Biochemist: The target is a DUF1735 domain-containing protein, with this sequence: MLKNIKWIAAMMLTVSMLVSCKEDFPVDEDGLLITGRSQCYVSNFELLGPDFQTVRVENPVIDTTAQTINVKVFYGTDLKNLYPQFSLVTDAKLDPKITGKEDFSDLSKPKQYTVVSGNRKVRKTYTVNLTVQTP

The starting binder is a nanobody (VHH), numbered sequentially along the chain: EVQLVESGGGLVQPGRSLTLSCAASGFTFSDNYMGWYRQAPGKQRELVAAISNAGTIYADSVKGRFTISRDNAKNSIYLQMNSLRPEDTALYYCARTNFFSSKDDQVWGQGTQVTVSS

Structural biologist: The structures and binding effects here are all computed, so treat them as plausible estimates rather than measurements.

Biochemist: What does S30R do in the binder's CDR1?

Structural biologist: It is predicted to bind more tightly. Serine only grazes D91 in a target loop, whereas arginine forms a salt bridge with it. Binder D31 also gains a hydrogen bond to that aspartate's backbone, and binder I57 gains contact with target Q85. The benefit could come from longer reach or these accompanying adjustments, and need not come from charge. S30R joins the parent sequence.

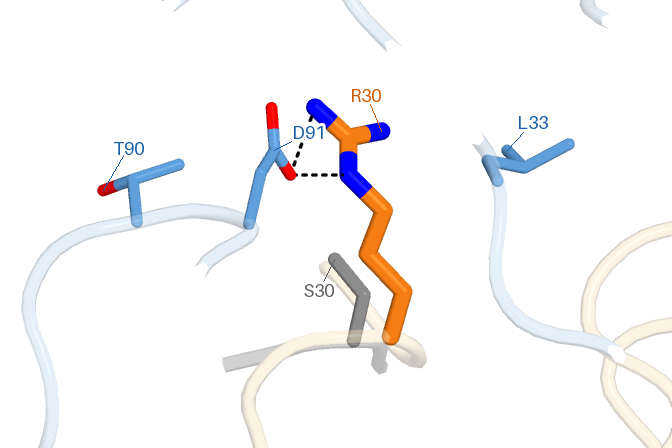
S30R beside target L33, T90 and D91, with the old side chain gray, the new one orange and target residues blue. In every panel, a dashed line is a polar contact in that particular model; only those that persist from model to model count as bonds in the text.

Biochemist: And Y33T+N53W, across CDR1 and CDR2?

Structural biologist: The calculation strongly disfavors it. In the parent, Y33 lies against target Q85 and hydrogen bonds to both that residue and the backbone of F86. Binder N53 nestles against target L32 and K93, with hydrogen bonds to the backbones of A92 and L94. The candidate has no reliable binding pose. Threonine may be too short or tryptophan too bulky, but the pair cannot tell us which.

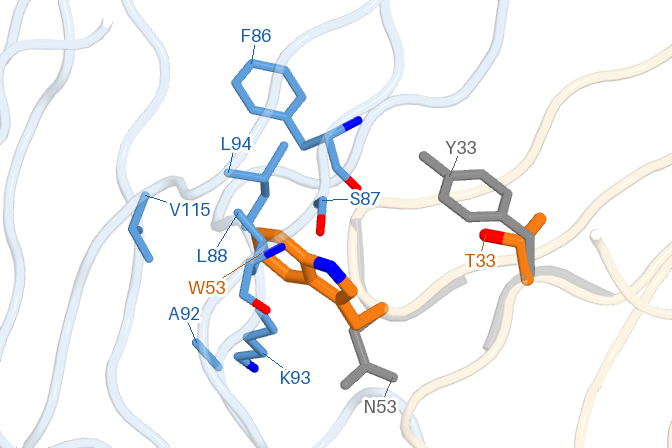
Y33T+N53W overlaid on the parent's pose, near target F86, A92, K93 and L94.

Biochemist: How does R30E+I57M compare?

Structural biologist: Predicted binding is about the same, so the parent stays. In CDR2, methionine keeps isoleucine's contacts with target F52, Y83 and Q85, as a flexible hydrophobic side chain might. Glutamate at binder position 30 replaces the salt bridge with a negative charge near target D91. That should be repulsive, so either the bridge matters little or methionine compensates.

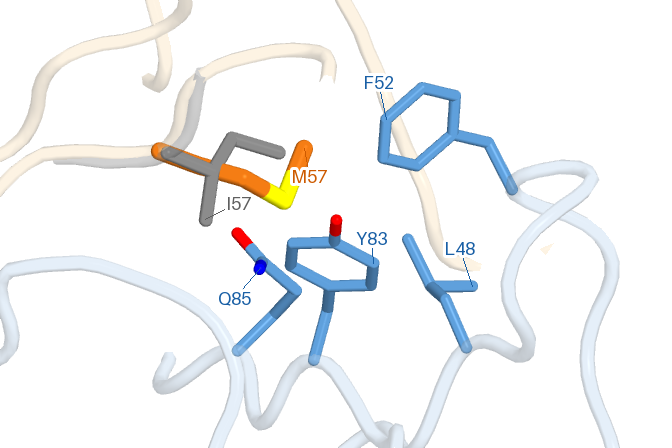
I57M with target L48, F52, Y83 and Q85.

Biochemist: What about two leucines, N53L+F100L?

Structural biologist: This candidate is predicted to bind much more weakly, and it cannot be placed with confidence. The parent's F100, in CDR3, spreads over target strand residues N44, F45, E46, Q85, F86 and S87. Leucine lacks that broad, flat ring, and at binder position 53 it cannot make asparagine's side-chain hydrogen bond. Either loss could be responsible.

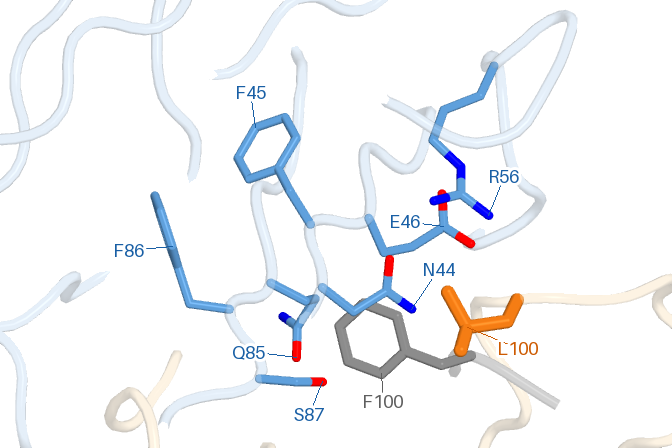
F100L among target N44, F45, E46, Q85, F86 and S87.

Biochemist: Where does Y33I+A54S land?

Structural biologist: About level with the parent in the calculation, and it is not kept. Isoleucine gives up tyrosine's hydrogen bonds and only brushes target Q85. In CDR2, serine preserves alanine's contact with target L94 and its main-chain hydrogen bond to I98, while also reaching target F86. The tyrosine thus seems replaceable, at least in this combination.

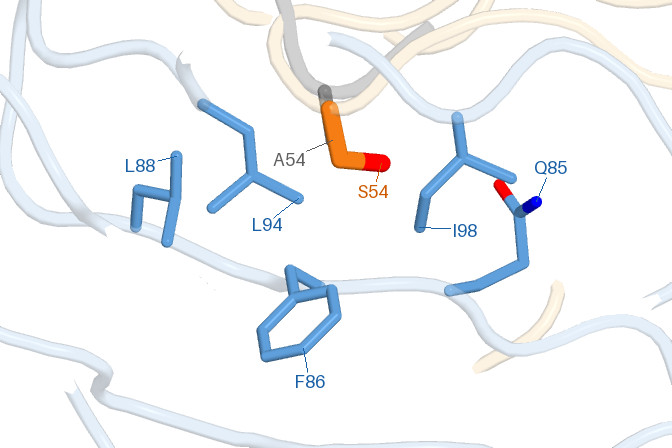
A54S near target Q85, F86, L88, L94 and I98.

Biochemist: Suppose the substitutions are Y33R+I57F.

Structural biologist: Then the binder is predicted to bind more weakly. Arginine still hydrogen bonds to target Q85, but loses the packing there and the bond to the F86 backbone. Phenylalanine retains target F52 and Y83 but drops Q85. Although binder R30 picks up target L33, poorer coverage of the strand around Q85 may outweigh that, and both substitutions contribute to the lost coverage.

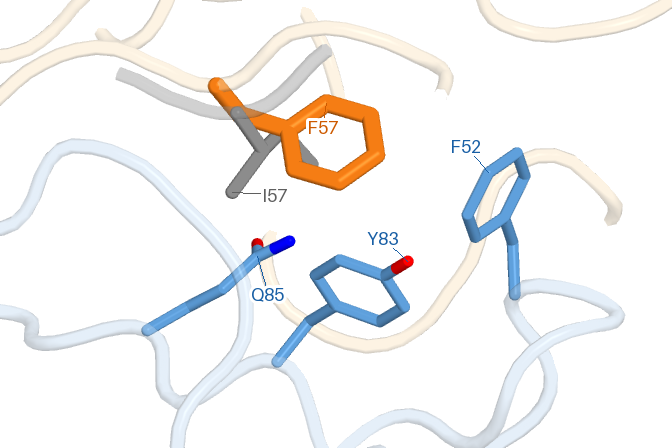
I57F beside target F52, Y83 and Q85.

Biochemist: What does A54S do by itself?

Structural biologist: Alone, it is disfavored by the calculation. Serine again keeps target L94 and I98 and adds F86, but binder Y33 loses its hydrogen bond to target Q85. Perhaps the extra hydroxyl unsettles the tyrosine, which would fit the absence of a net penalty when position 33 is isoleucine. An added contact need not be an advantage.

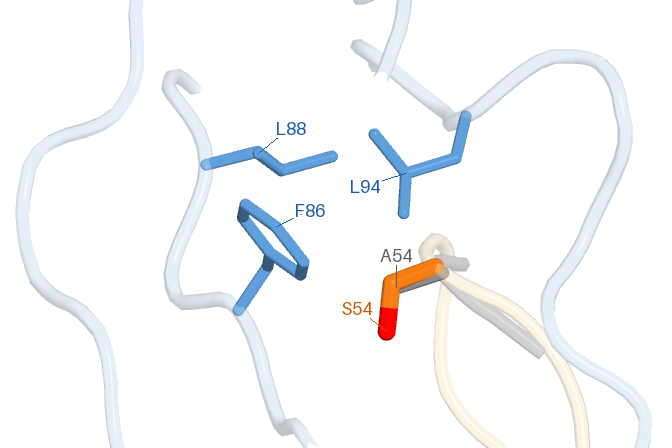
A54S with target F86, L88 and L94.

Biochemist: How about Y33E+I57V?

Structural biologist: Much weaker binding is predicted, with no dependable pose. Glutamate puts a charge where the tyrosine ring rests on target Q85, and valine shortens the side chain spanning target F52, Y83 and Q85. Both could erode packing on the same patch, though their effects cannot be separated.

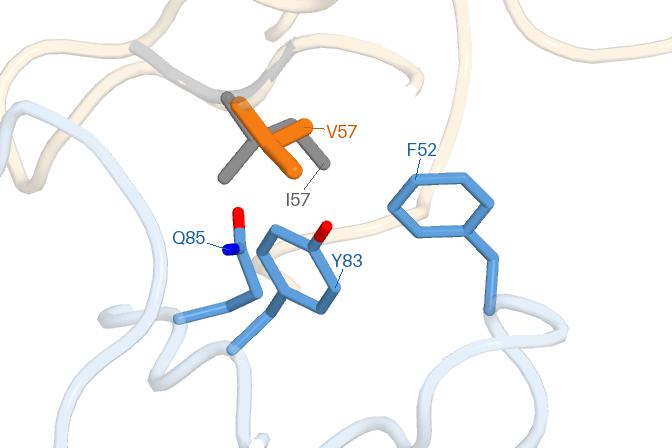
I57V superimposed on the parent's pose, with target F52, Y83 and Q85.

Biochemist: And A54W+I57L, both in CDR2?

Structural biologist: That pair is heavily disfavored, and the calculation finds no convincing complex. Binder A54 sits against target L94, close enough to the loop for a main-chain hydrogen bond with I98. Tryptophan probably needs more room than that allows. The different branching of leucine at binder position 57 might also contribute.

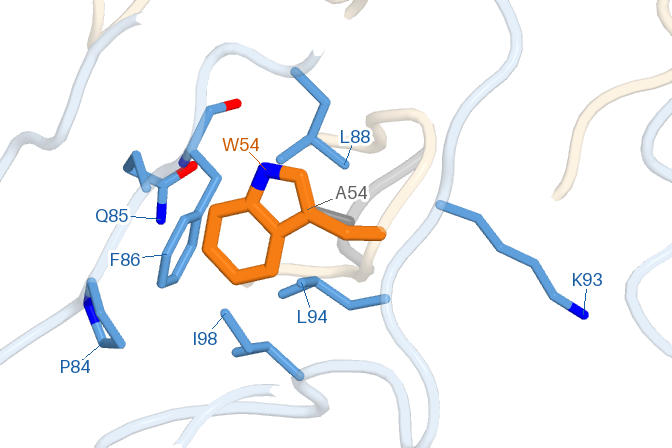
A54W laid onto the parent's pose, among target F86, L88, L94 and I98.

Biochemist: What is predicted for N53F alone?

Structural biologist: Far weaker binding, with no trustworthy pose, and here the effect belongs to one position. Phenylalanine could in principle lie against target L32 and the aliphatic part of K93, but it is larger than asparagine and cannot hydrogen bond to the backbone of target A92. This loop seems to need a compact polar partner.

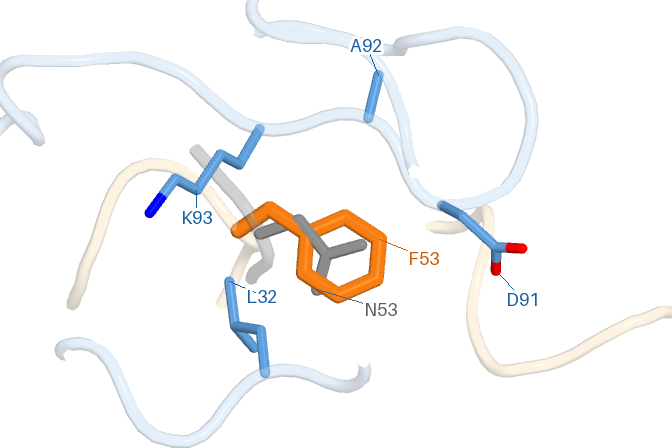
N53F near target L32, D91, A92 and K93.

Biochemist: How does N53Y fare, with a hydroxyl on the ring?

Structural biologist: It too is strongly disfavored by the calculation, and its placement is uncertain. Tyrosine can donate a hydrogen bond, but from much farther out than asparagine's amide. Reaching target A92 presumably requires a donor at the proper distance.

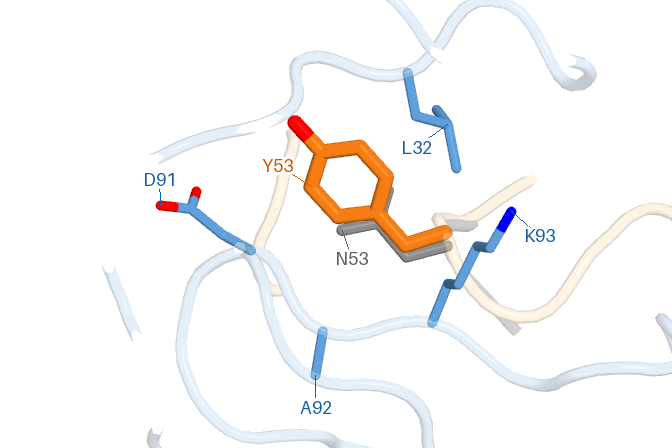
N53Y beside target L32, D91, A92 and K93.

Biochemist: What happens with Y58K+T97I, in CDR2 and CDR3?

Structural biologist: The calculation favors this candidate, and both substitutions enter the parent sequence. Binder Y58 skims target F52, Y83 and T99, while lysine skims only the first two. Neither threonine nor isoleucine at binder position 97 makes lasting contact with the target. The contacts do not explain the gain, and neither substitution can take the credit alone.

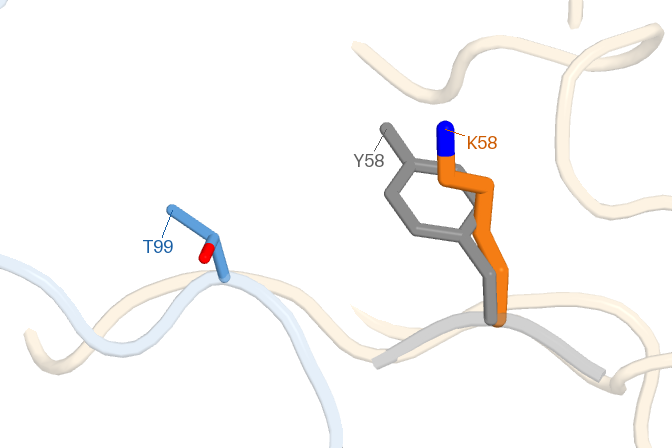
Y58K with target T99.

Biochemist: And F99L in CDR3?

Structural biologist: It is predicted to bind much more weakly than the updated parent. Phenylalanine bridges target strand residues L48 and Q85, whereas leucine reaches only Q85. Binder Y33 also loses its hydrogen bond to the backbone of target F86, although binder A54 gains contact with that residue. The ring probably both covers the hydrophobic L48 and helps seat the rest of the interface.

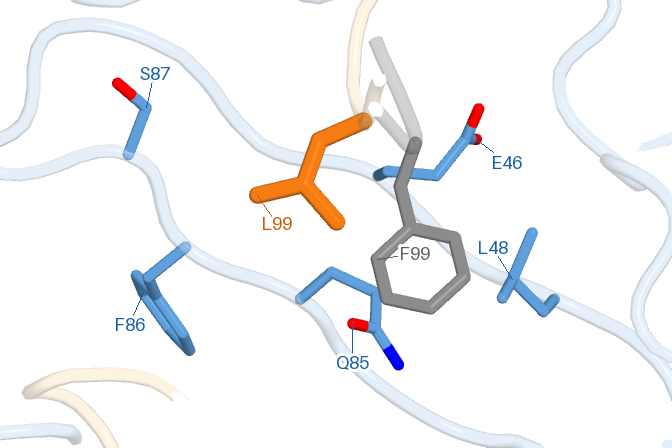
F99L among target E46, L48, Q85, F86 and S87.

Biochemist: What about the adjacent CDR2 substitutions A54I+G55D?

Structural biologist: They are disfavored by a wide margin, with no credible pose in the calculation. In the parent, A54 touches target L94 and bonds to the I98 backbone, while G55 just brushes target K97 and I98. Branched isoleucine may crowd this close approach, and aspartate may restrict a backbone shape that glycine permits.

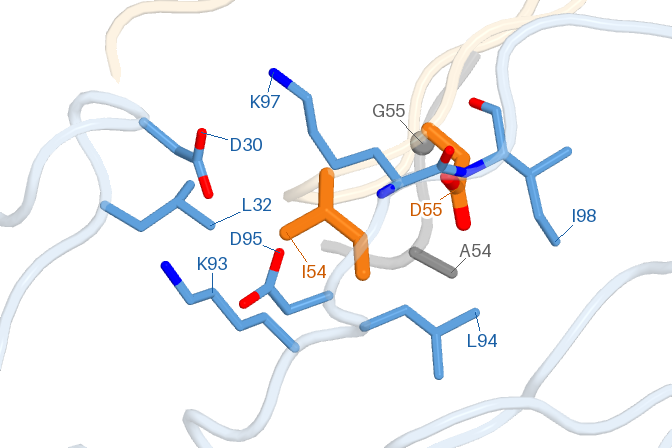
A54I+G55D overlaid on the parent's pose, near target K93, L94, D95, K97 and I98.

Biochemist: How does A54Y do on its own?

Structural biologist: It is predicted to bind far more weakly, and no pose is reliable. Alanine offers only a methyl group toward target L94, so a large ring would likely push the chains apart and strain the hydrogen bond to target I98. Limited space would also fit the candidates carrying tryptophan or isoleucine here.

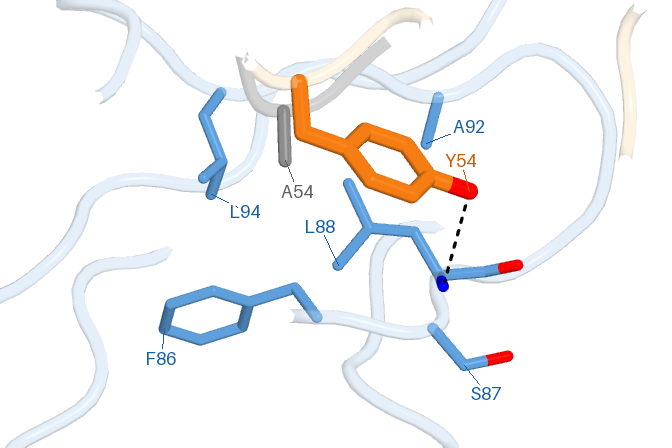
A54Y with target F86, S87, L88, A92 and L94.

Biochemist: And N53D, which changes the charge while keeping the size?

Structural biologist: The calculation strongly disfavors it and cannot settle on a binding mode. Aspartate has nearly asparagine's shape but no side-chain donor, so it would likely face the backbone carbonyl of target A92 with a negative charge. Size alone cannot account for this position. The amide's hydrogen bonding appears to matter as well.

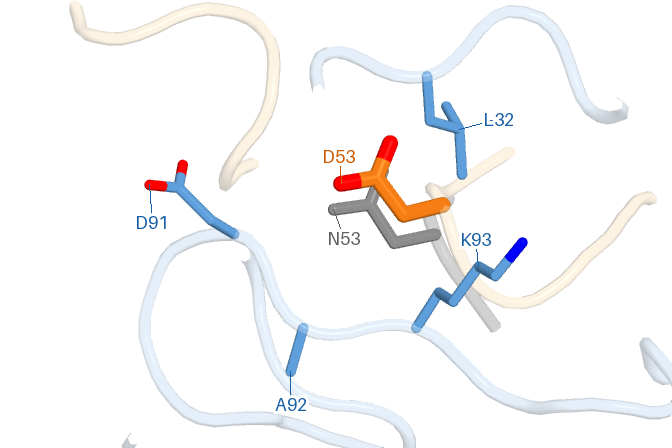
N53D superimposed on the parent's pose, beside target L32, D91, A92 and K93.

Biochemist: What does T56I+Q106N do?

Structural biologist: This candidate is predicted to bind more tightly and becomes the parent sequence. In CDR2, isoleucine keeps threonine's hydrogen bond to target I98, which runs between backbones and needs no hydroxyl. Binder position 106, in CDR3, has no persistent target contact before or after. The contacts leave the improvement unexplained, and it belongs to the pair.

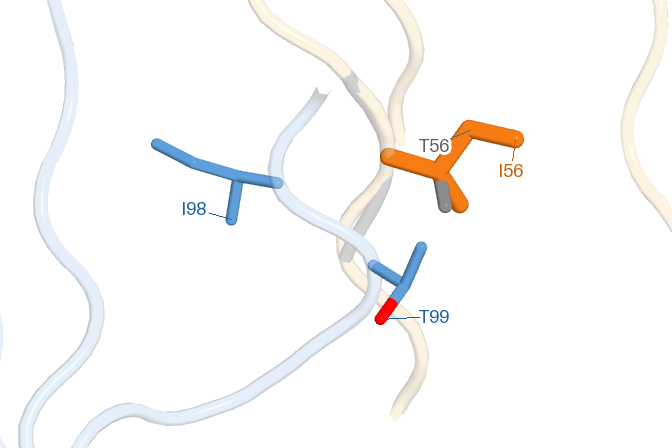
T56I near target I98 and T99.

Biochemist: Which sequence comes out best overall?

Structural biologist: The one carrying S30R+T56I+Y58K+T97I+Q106N. It is predicted to bind much more tightly than the starting nanobody, with a confidently modelled interface.

Its sequence is: EVQLVESGGGLVQPGRSLTLSCAASGFTFRDNYMGWYRQAPGKQRELVAAISNAGIIKADSVKGRFTISRDNAKNSIYLQMNSLRPEDTALYYCARINFFSSKDDNVWGQGTQVTVSS

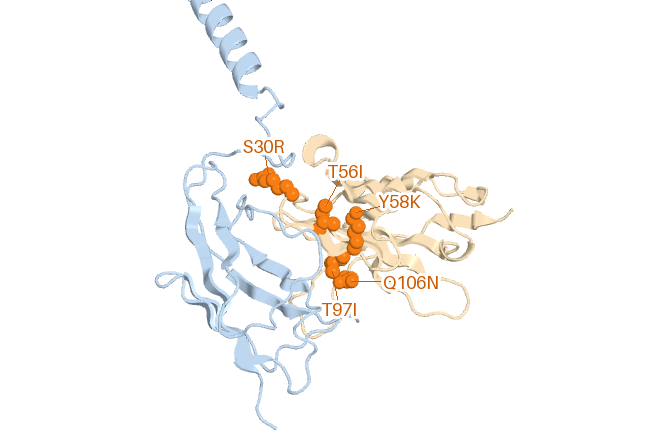
The final complex, with the target pale blue, the binder pale orange and side chains that differ from the start as orange spheres.

Biochemist: So what does this target want from a binder?

Structural biologist: The predictions favor aromatic cover over its strands and a close backbone fit along its loop. Binder F99 spans target L48 and Q85, and leucine is a poor replacement. Binder F100 covers a broad patch alongside it, though its importance is never isolated. At the loop, the preference is for binder N53, whose amide meets the backbone of target A92, and a small A54 against target L94. Binder positions 54 and 56 hold target I98 through their main chains.

Around that core, the favored binder has a hydrophobic I57 on target F52, Y83 and Q85, with its own L47 and A59 also against F52. Binder Y33 contacts target Q85 and F86, while binder R30 and D60 form salt bridges with target D91 and K101, respectively. There is some latitude, since binder I33, E30 and M57 each appear in a pair with little predicted effect. Binder K58 with I97, and I56 with N106, are favored as pairs for reasons the contacts do not reveal. The predictions argue most clearly against replacing the binder's amide at 53, adding bulk at 54 or removing the ring at 99.